Redesigning a minibinder for a ParB-like nuclease domain

The target is a ParB-like nuclease domain-containing protein from Rhodobacterales.

Target sequence: MLEKHTVAISAIRVPLKRKKTLCEDKVHKLAESILEDGQTTPIQLRPDGDGYVLIEGLHRLEALRVLGEESVLAYFVRARLH

Starting binder: DEARRRREEAERRAALEVVFWVFEKHADEFPEVSRRFSREFRRELEESASSLREFFRIGKRFARRFLREVRRRR

Structure prediction before any mutation:
């Protein structure tokens, strides 16, 4: 079972190209769910230097950000070579 | 420090949009509750929100209390 890590949101990089795919309705629905039940699905990050790069969970991350949360639950996944 | 001010304003706007989205989602079924929470939330922000952190705290508190109230009435 993958271990969950608590990570500072300020340490997570999201490429600008990916930020353009944010859907406001999806962010709002997730924010409501987080308000009711807390974060139940960790996002996926890749360690990169002294910070992290977002691999999966863009809308969950943004939902936590708009709620003013400072940290997020995450799995660390390995970088893949192509 | 215009870039910092823009980021903080954007964060406040996004937070407001989430909280009011929650109120509006239930406004058809619970119009009085939605209106009351909207008014009280705005008043609390004007009187008490002195920092971005406090702004978020108030927003989450009002949204959670609203959702609890709506569930209690169903």
């Amino acid at each position: 079972m993958l271990e969950k890590h608590t990570v500072a949101i300020s340490a997570i990089r999201v490429p600008l190209k990916r930020k353009k795919t944010l859907c406001e309705d999806k962010v709002h629905k997730l924010a409501e769910s987080i308000l009711e039940d807390g974060q139940t699905t960790p996002i996926q990050l890749r360690p990169d230097g002294d910070g992290y790069v977002l691999i999966e969970g863009l809308h969950r991350l943004e939902a936590l950000r708009v709620l003013g949360e400072e940290s997020v639950l995450a799995y660390f996944v390995r970088a893949r070579l192509h | 420090d215009e870039a910092r001010r823009r980021r903080e304003e954007a964060e406040r706007r996004a937070a407001l949009e989430v909280v009011f989205w929650v109120f509006e989602k239930h406004a058809d079924e619970f119009p009085e509750v939605s209106r009351r929470f909207s008014r009280e939330f705005r008043r609390e922000l004007e009187e008490s929100a002195s920092s971005l952190r406090e702004f978020f705290r108030i927003g989450k508190r009002f949204a959670r209390r609203f959702l609890r109230e709506v569930r209690r009435r169903r």

Every structure and every verdict on binding here comes from prediction, not measurement.

The first step changes binder V18D and W21L, and predicted affinity decreases sharply. In the starting design, the incumbent, these helix 1 residues form a nonpolar patch, V18 against target H28 and V66, and W21 across target H28, K29 and E32. The variant has no reliable pose. Burying a carboxylate and removing a broad ring could each be costly.

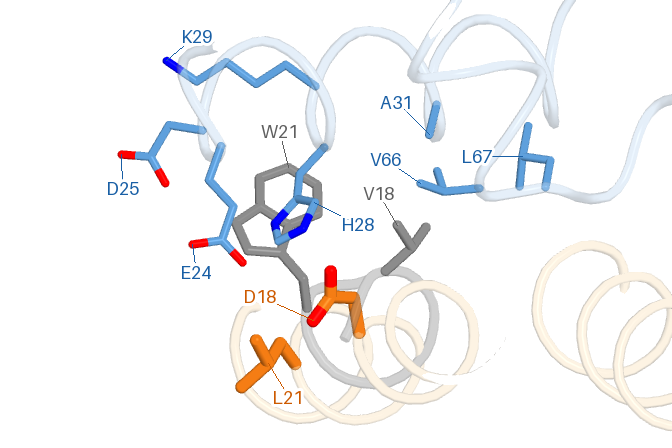
V18D and W21L laid onto the earlier pose near target H28, K29 and V66, with old side chains gray, new ones orange and target residues blue. In every panel, a dashed line is a polar contact in that particular model; the text counts only contacts that most of the models share.

A14F with L67R is predicted to be very damaging. Binder A14 touches target V66, while binder L67, on helix 3, rests against target E32, L35 and E36. No convincing complex emerges. Arginine might seem suited to those glutamates, but either bulky newcomer may be hard to accommodate.

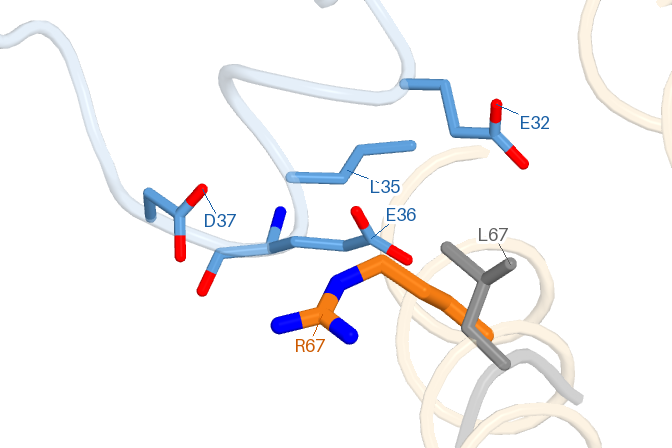
L67R laid onto the earlier pose beside target E32, L35 and E36.

W21Y with F56E gives a poorer predicted binder. Y21 keeps target H28 and K29 but loses E32. On helix 3, F56 covers target V66, L67 and G68, whereas E56 reaches only G68, and binder K60 also slips off target L67. Thinner packing on both helices probably explains the decline.

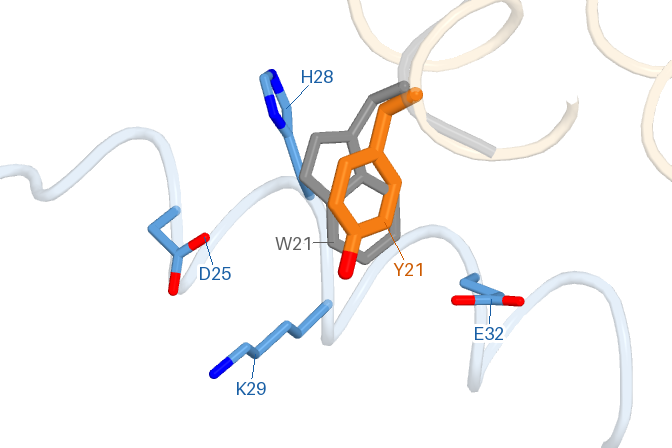
W21Y beside target H28, K29 and E32.

Next, K60E with R64Q is predicted to weaken binding greatly. Binder K60 lies against target L35 and L67 and forms a salt bridge with target E69; binder R64 leans on L35 and hydrogen bonds to its backbone. The variant cannot be placed with confidence, plausibly because it strips positive charge from beside an acidic surface and sets a glutamate near E69.

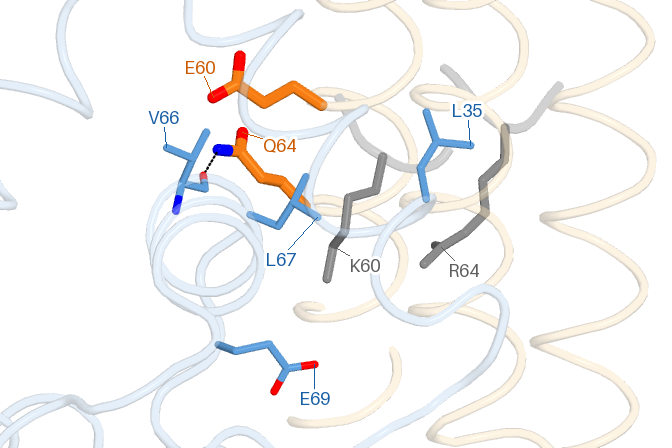
K60E and R64Q with target L35, L67 and E69.

The pair F56W and R71M is predicted to impair binding severely. It enlarges the ring over target V66, L67 and G68 and removes the charge that pairs binder R71 with target E36. With no trustworthy pose, crowding and the lost salt bridge both remain possible causes.

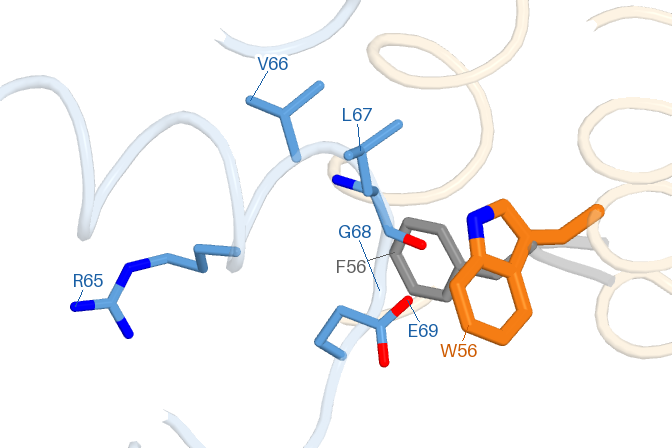
F56W beside target V66, L67 and G68.

K25Y alone makes a far poorer predicted binder. The lysine, on helix 1, lies along target E32 and forms a salt bridge with it, and the tyrosine variant finds no dependable pose. This suggests that E32 needs a flexible, positive partner here.

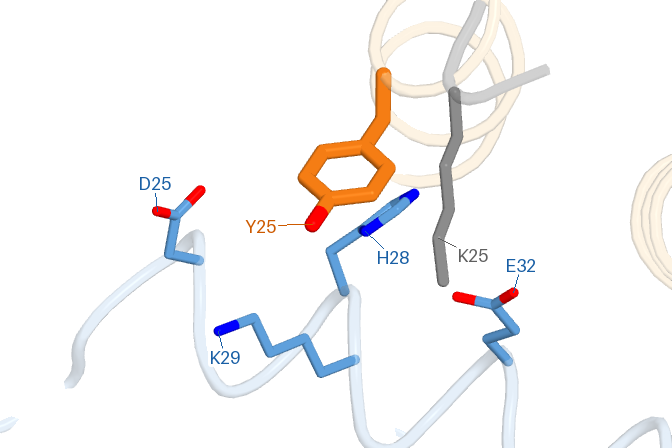
K25Y near target K29 and E32.

With binder L67Y, predicted affinity decreases steeply. The leucine fits among target L35 and the stems of E32 and E36, while tyrosine leaves the complex unresolved. A rigid ring is probably the wrong shape for this spot.

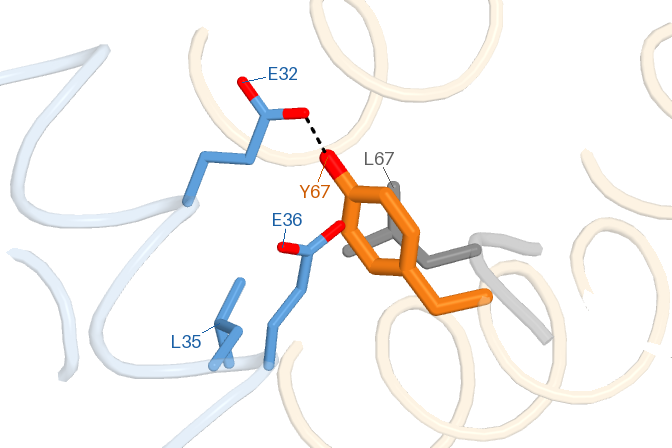
Binder L67Y with target E32, L35 and E36.

R71Y is predicted to be highly damaging. The tyrosine still meets target E36, lying against it and making a hydrogen bond, but the salt bridge is gone. Apparently a neutral contact cannot stand in for the charge pair.

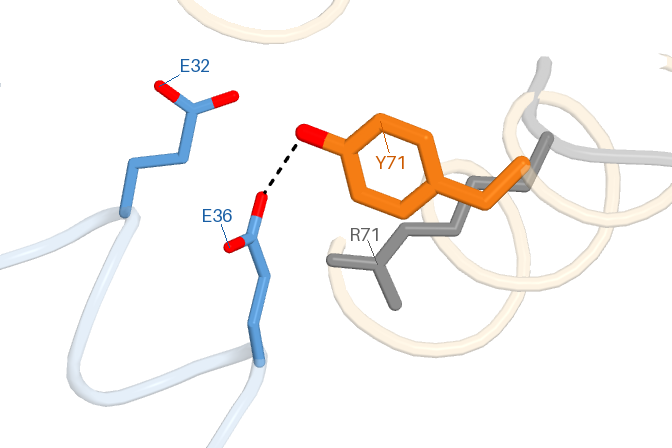
R71Y beside target E32 and E36.

E17D with K25R is predicted to improve binding, and this becomes the incumbent. Both changes are on helix 1 and preserve their contacts: D17 still sits near the like charge of target E24, and R25 retains the packing and salt bridge with target E32. A shorter acid might ease repulsion, or a guanidinium might hold E32 better, but the contacts do not settle which matters.

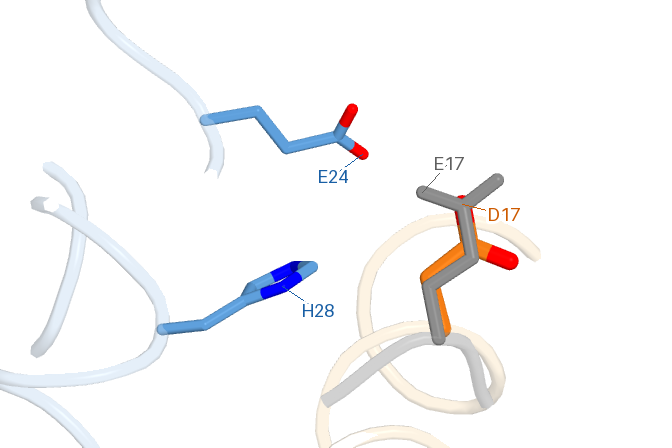
E17D near target E24 and H28.

F56Y is predicted to be tolerated, with no real gain, so phenylalanine stays. In the new incumbent F56 rests on target L67 and G68, and tyrosine does the same. The ring seems to do the work, with the hydroxyl adding little.

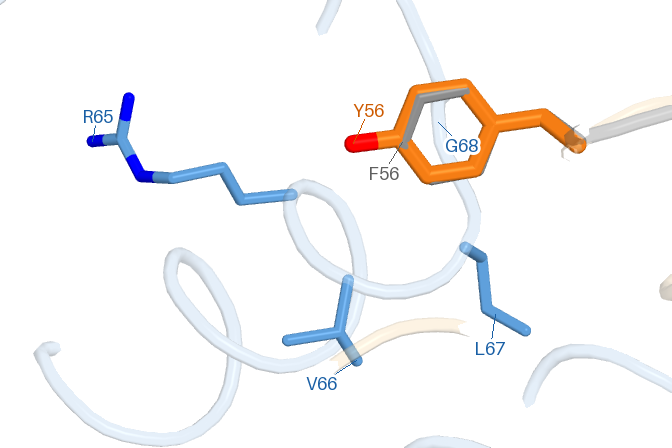
F56Y beside target L67 and G68.

Combining R25Q and L67A is predicted to weaken binding drastically. Glutamine gives up the charge that pairs with target E32, and alanine removes most of the side chain touching target E32, L35 and E36. No credible pose remains, perhaps because both helices lose their hold around E32 at once.

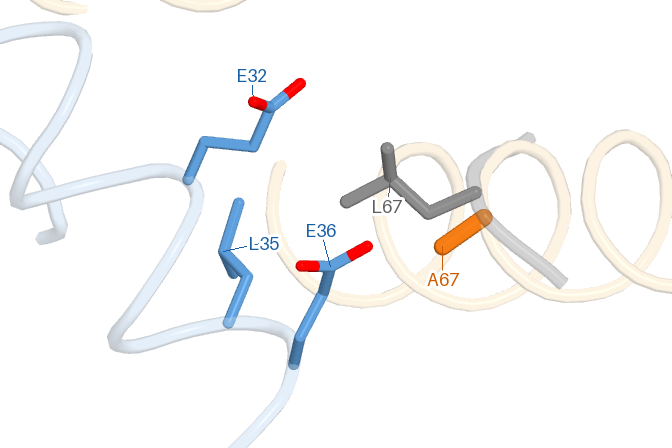
Binder L67A laid onto the earlier pose by target E32, L35 and E36.

Binder L67F is predicted to impair binding heavily. The ring keeps leucine's partners, target E32, L35 and E36, and binder V18, A63 and R71 gain packing on target A31, L35 and E36 respectively. However, binder K60 loses its packing on target L67, and R64 its packing on L35. The ring seems to shift how the binder sits, and the added contacts do not compensate.

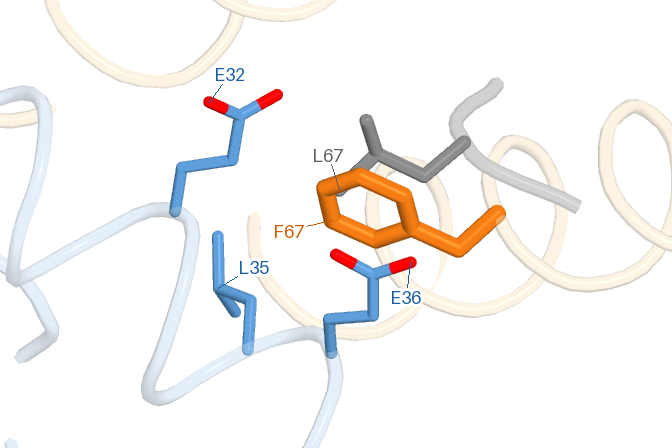
Binder L67F among target E32, L35 and E36.

D17E with K60F yields a much poorer predicted binder, with no reliable pose. Glutamate near target E24 was compatible with a complex at the start, so suspicion falls on F60, which cannot pair with target E69, although this step does not isolate it.

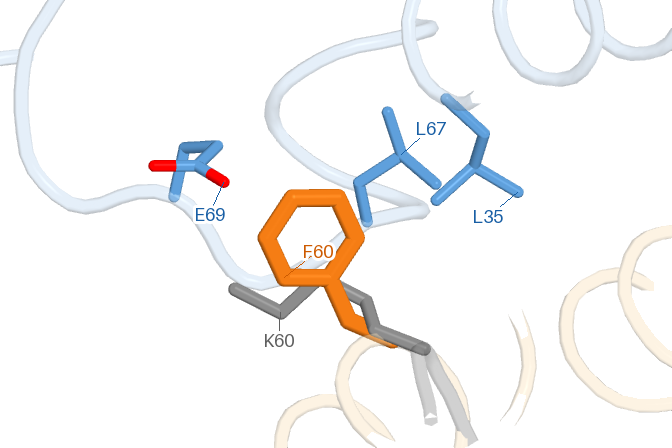
K60F with target L35, L67 and E69.

F56M is predicted to weaken binding. Methionine keeps target G68 but loses target L67. Being nonpolar is apparently not enough here; a flat ring seems better at spanning the helix end and adjoining loop.

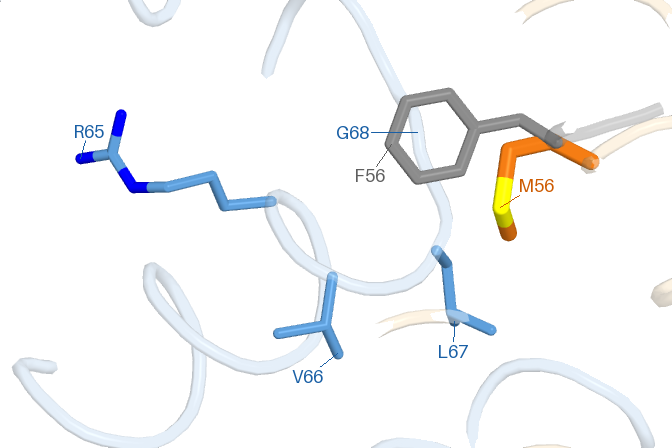
F56M near target L67 and G68.

For A14L with K60I, predicted affinity decreases markedly, and the pose is uncertain. Leucine adds bulk where binder A14 meets target V66. Isoleucine could suit target L35 and L67 but offers E69 no charge. Either change might be responsible.

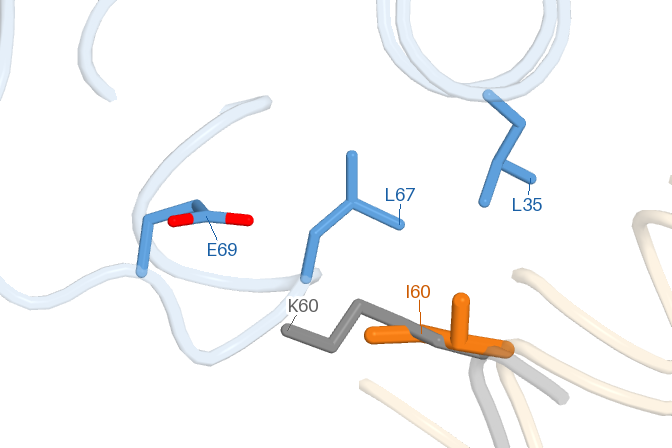
K60I with target L35, L67 and E69.

A15I is predicted to be advantageous and is carried into the incumbent. The alanine, on helix 1, only grazes target V66, whereas isoleucine reaches target L67. Binder K60 also gains a hydrogen bond to that residue's backbone. The larger side chain probably fills spare room at the edge of the nonpolar patch.

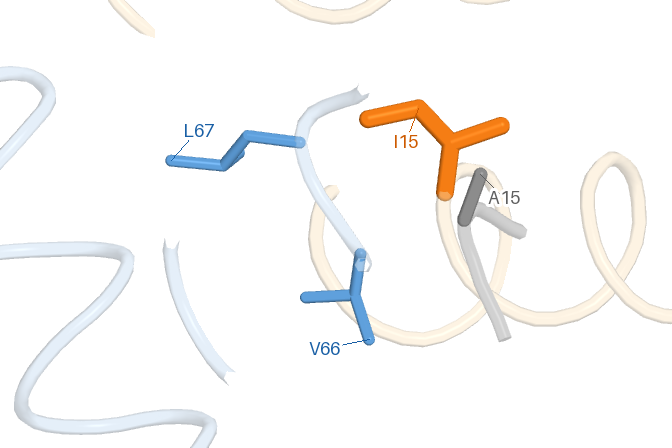
A15I beside target V66 and L67.

V18L with W21A is predicted to be tolerated, leaving the incumbent in place. L18 adds target A31 and L67 to valine's partners, H28 and V66. A21 keeps only target H28, giving up K29 and E32, while binder R25 now leans on K29. The gains may offset the losses, so the tryptophan is dispensable in this combination.

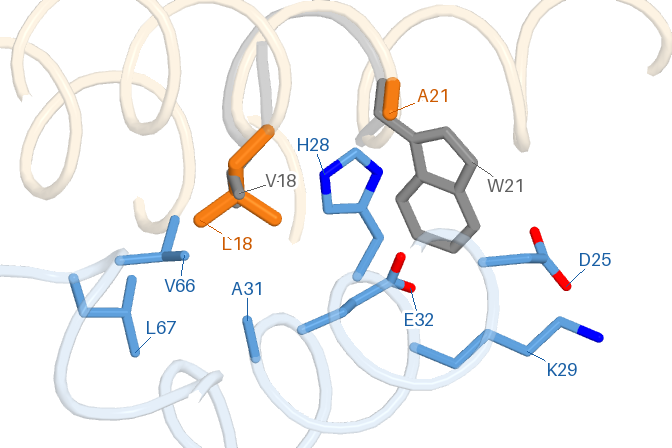
V18L and W21A with target H28, K29, A31, E32, V66 and L67.

With F56H, predicted affinity is essentially unchanged, and the change is not kept. Histidine preserves the packing on target L67 and G68 and adds a hydrogen bond to the backbone of target V66. That bond may only repay the cost of burying a more polar ring.

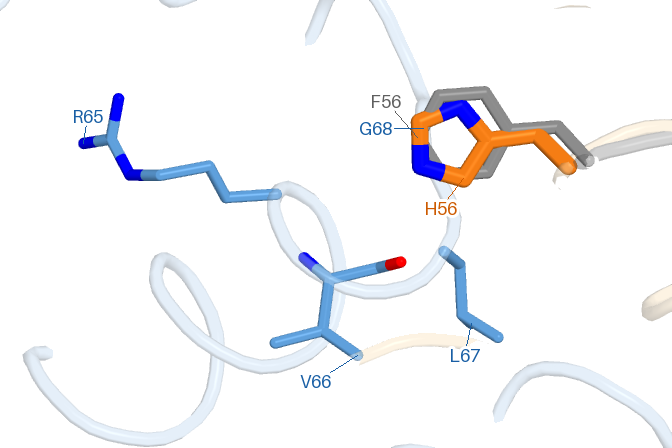
F56H beside target V66, L67 and G68.

The best design carries A15I, E17D and K25R. It is a far better predicted binder than the start, and its interface is modelled with confidence.

Final binder: DEARRRREEAERRAILDVVFWVFERHADEFPEVSRRFSREFRRELEESASSLREFFRIGKRFARRFLREVRRRR

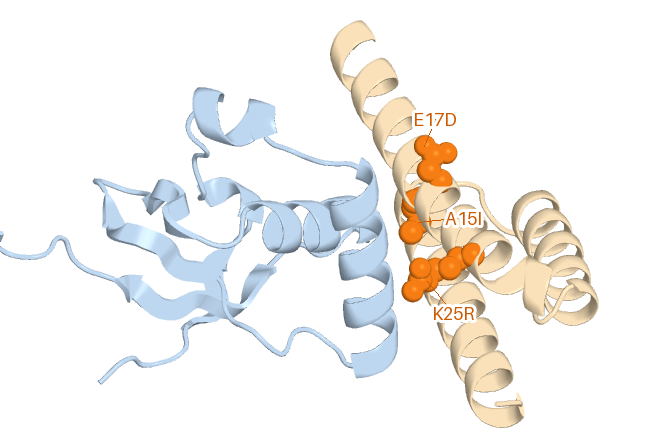
The final complex, with the target pale blue, the binder pale orange and side chains that differ from the start as orange spheres.

The predictions favor a binder that covers the target's nonpolar patch at L35, V66 and L67 and meets the surrounding glutamates with positive charge. That means arginine or lysine at binder position 25 for target E32, lysine at 60 for E69 and arginine at 71 for E36. Every variant that removes one of these charges fares much worse, though only 25 and 71 are tested singly. Binder H26 and R64 add hydrogen bonds to target E32 and the L35 backbone.

For packing, the predictions favor isoleucine at binder position 15, leucine at 67, and a modest ring at 56, whether phenylalanine, tyrosine or histidine. Binder positions 18 and 21 need to cover the surface around target H28, which valine with tryptophan and leucine with alanine do about equally well. Avoid aromatics at binder 67 and methionine at 56. Extra bulk at 14 and acids at 18, 56 or 60 also look unfavorable, though that evidence comes only from paired changes.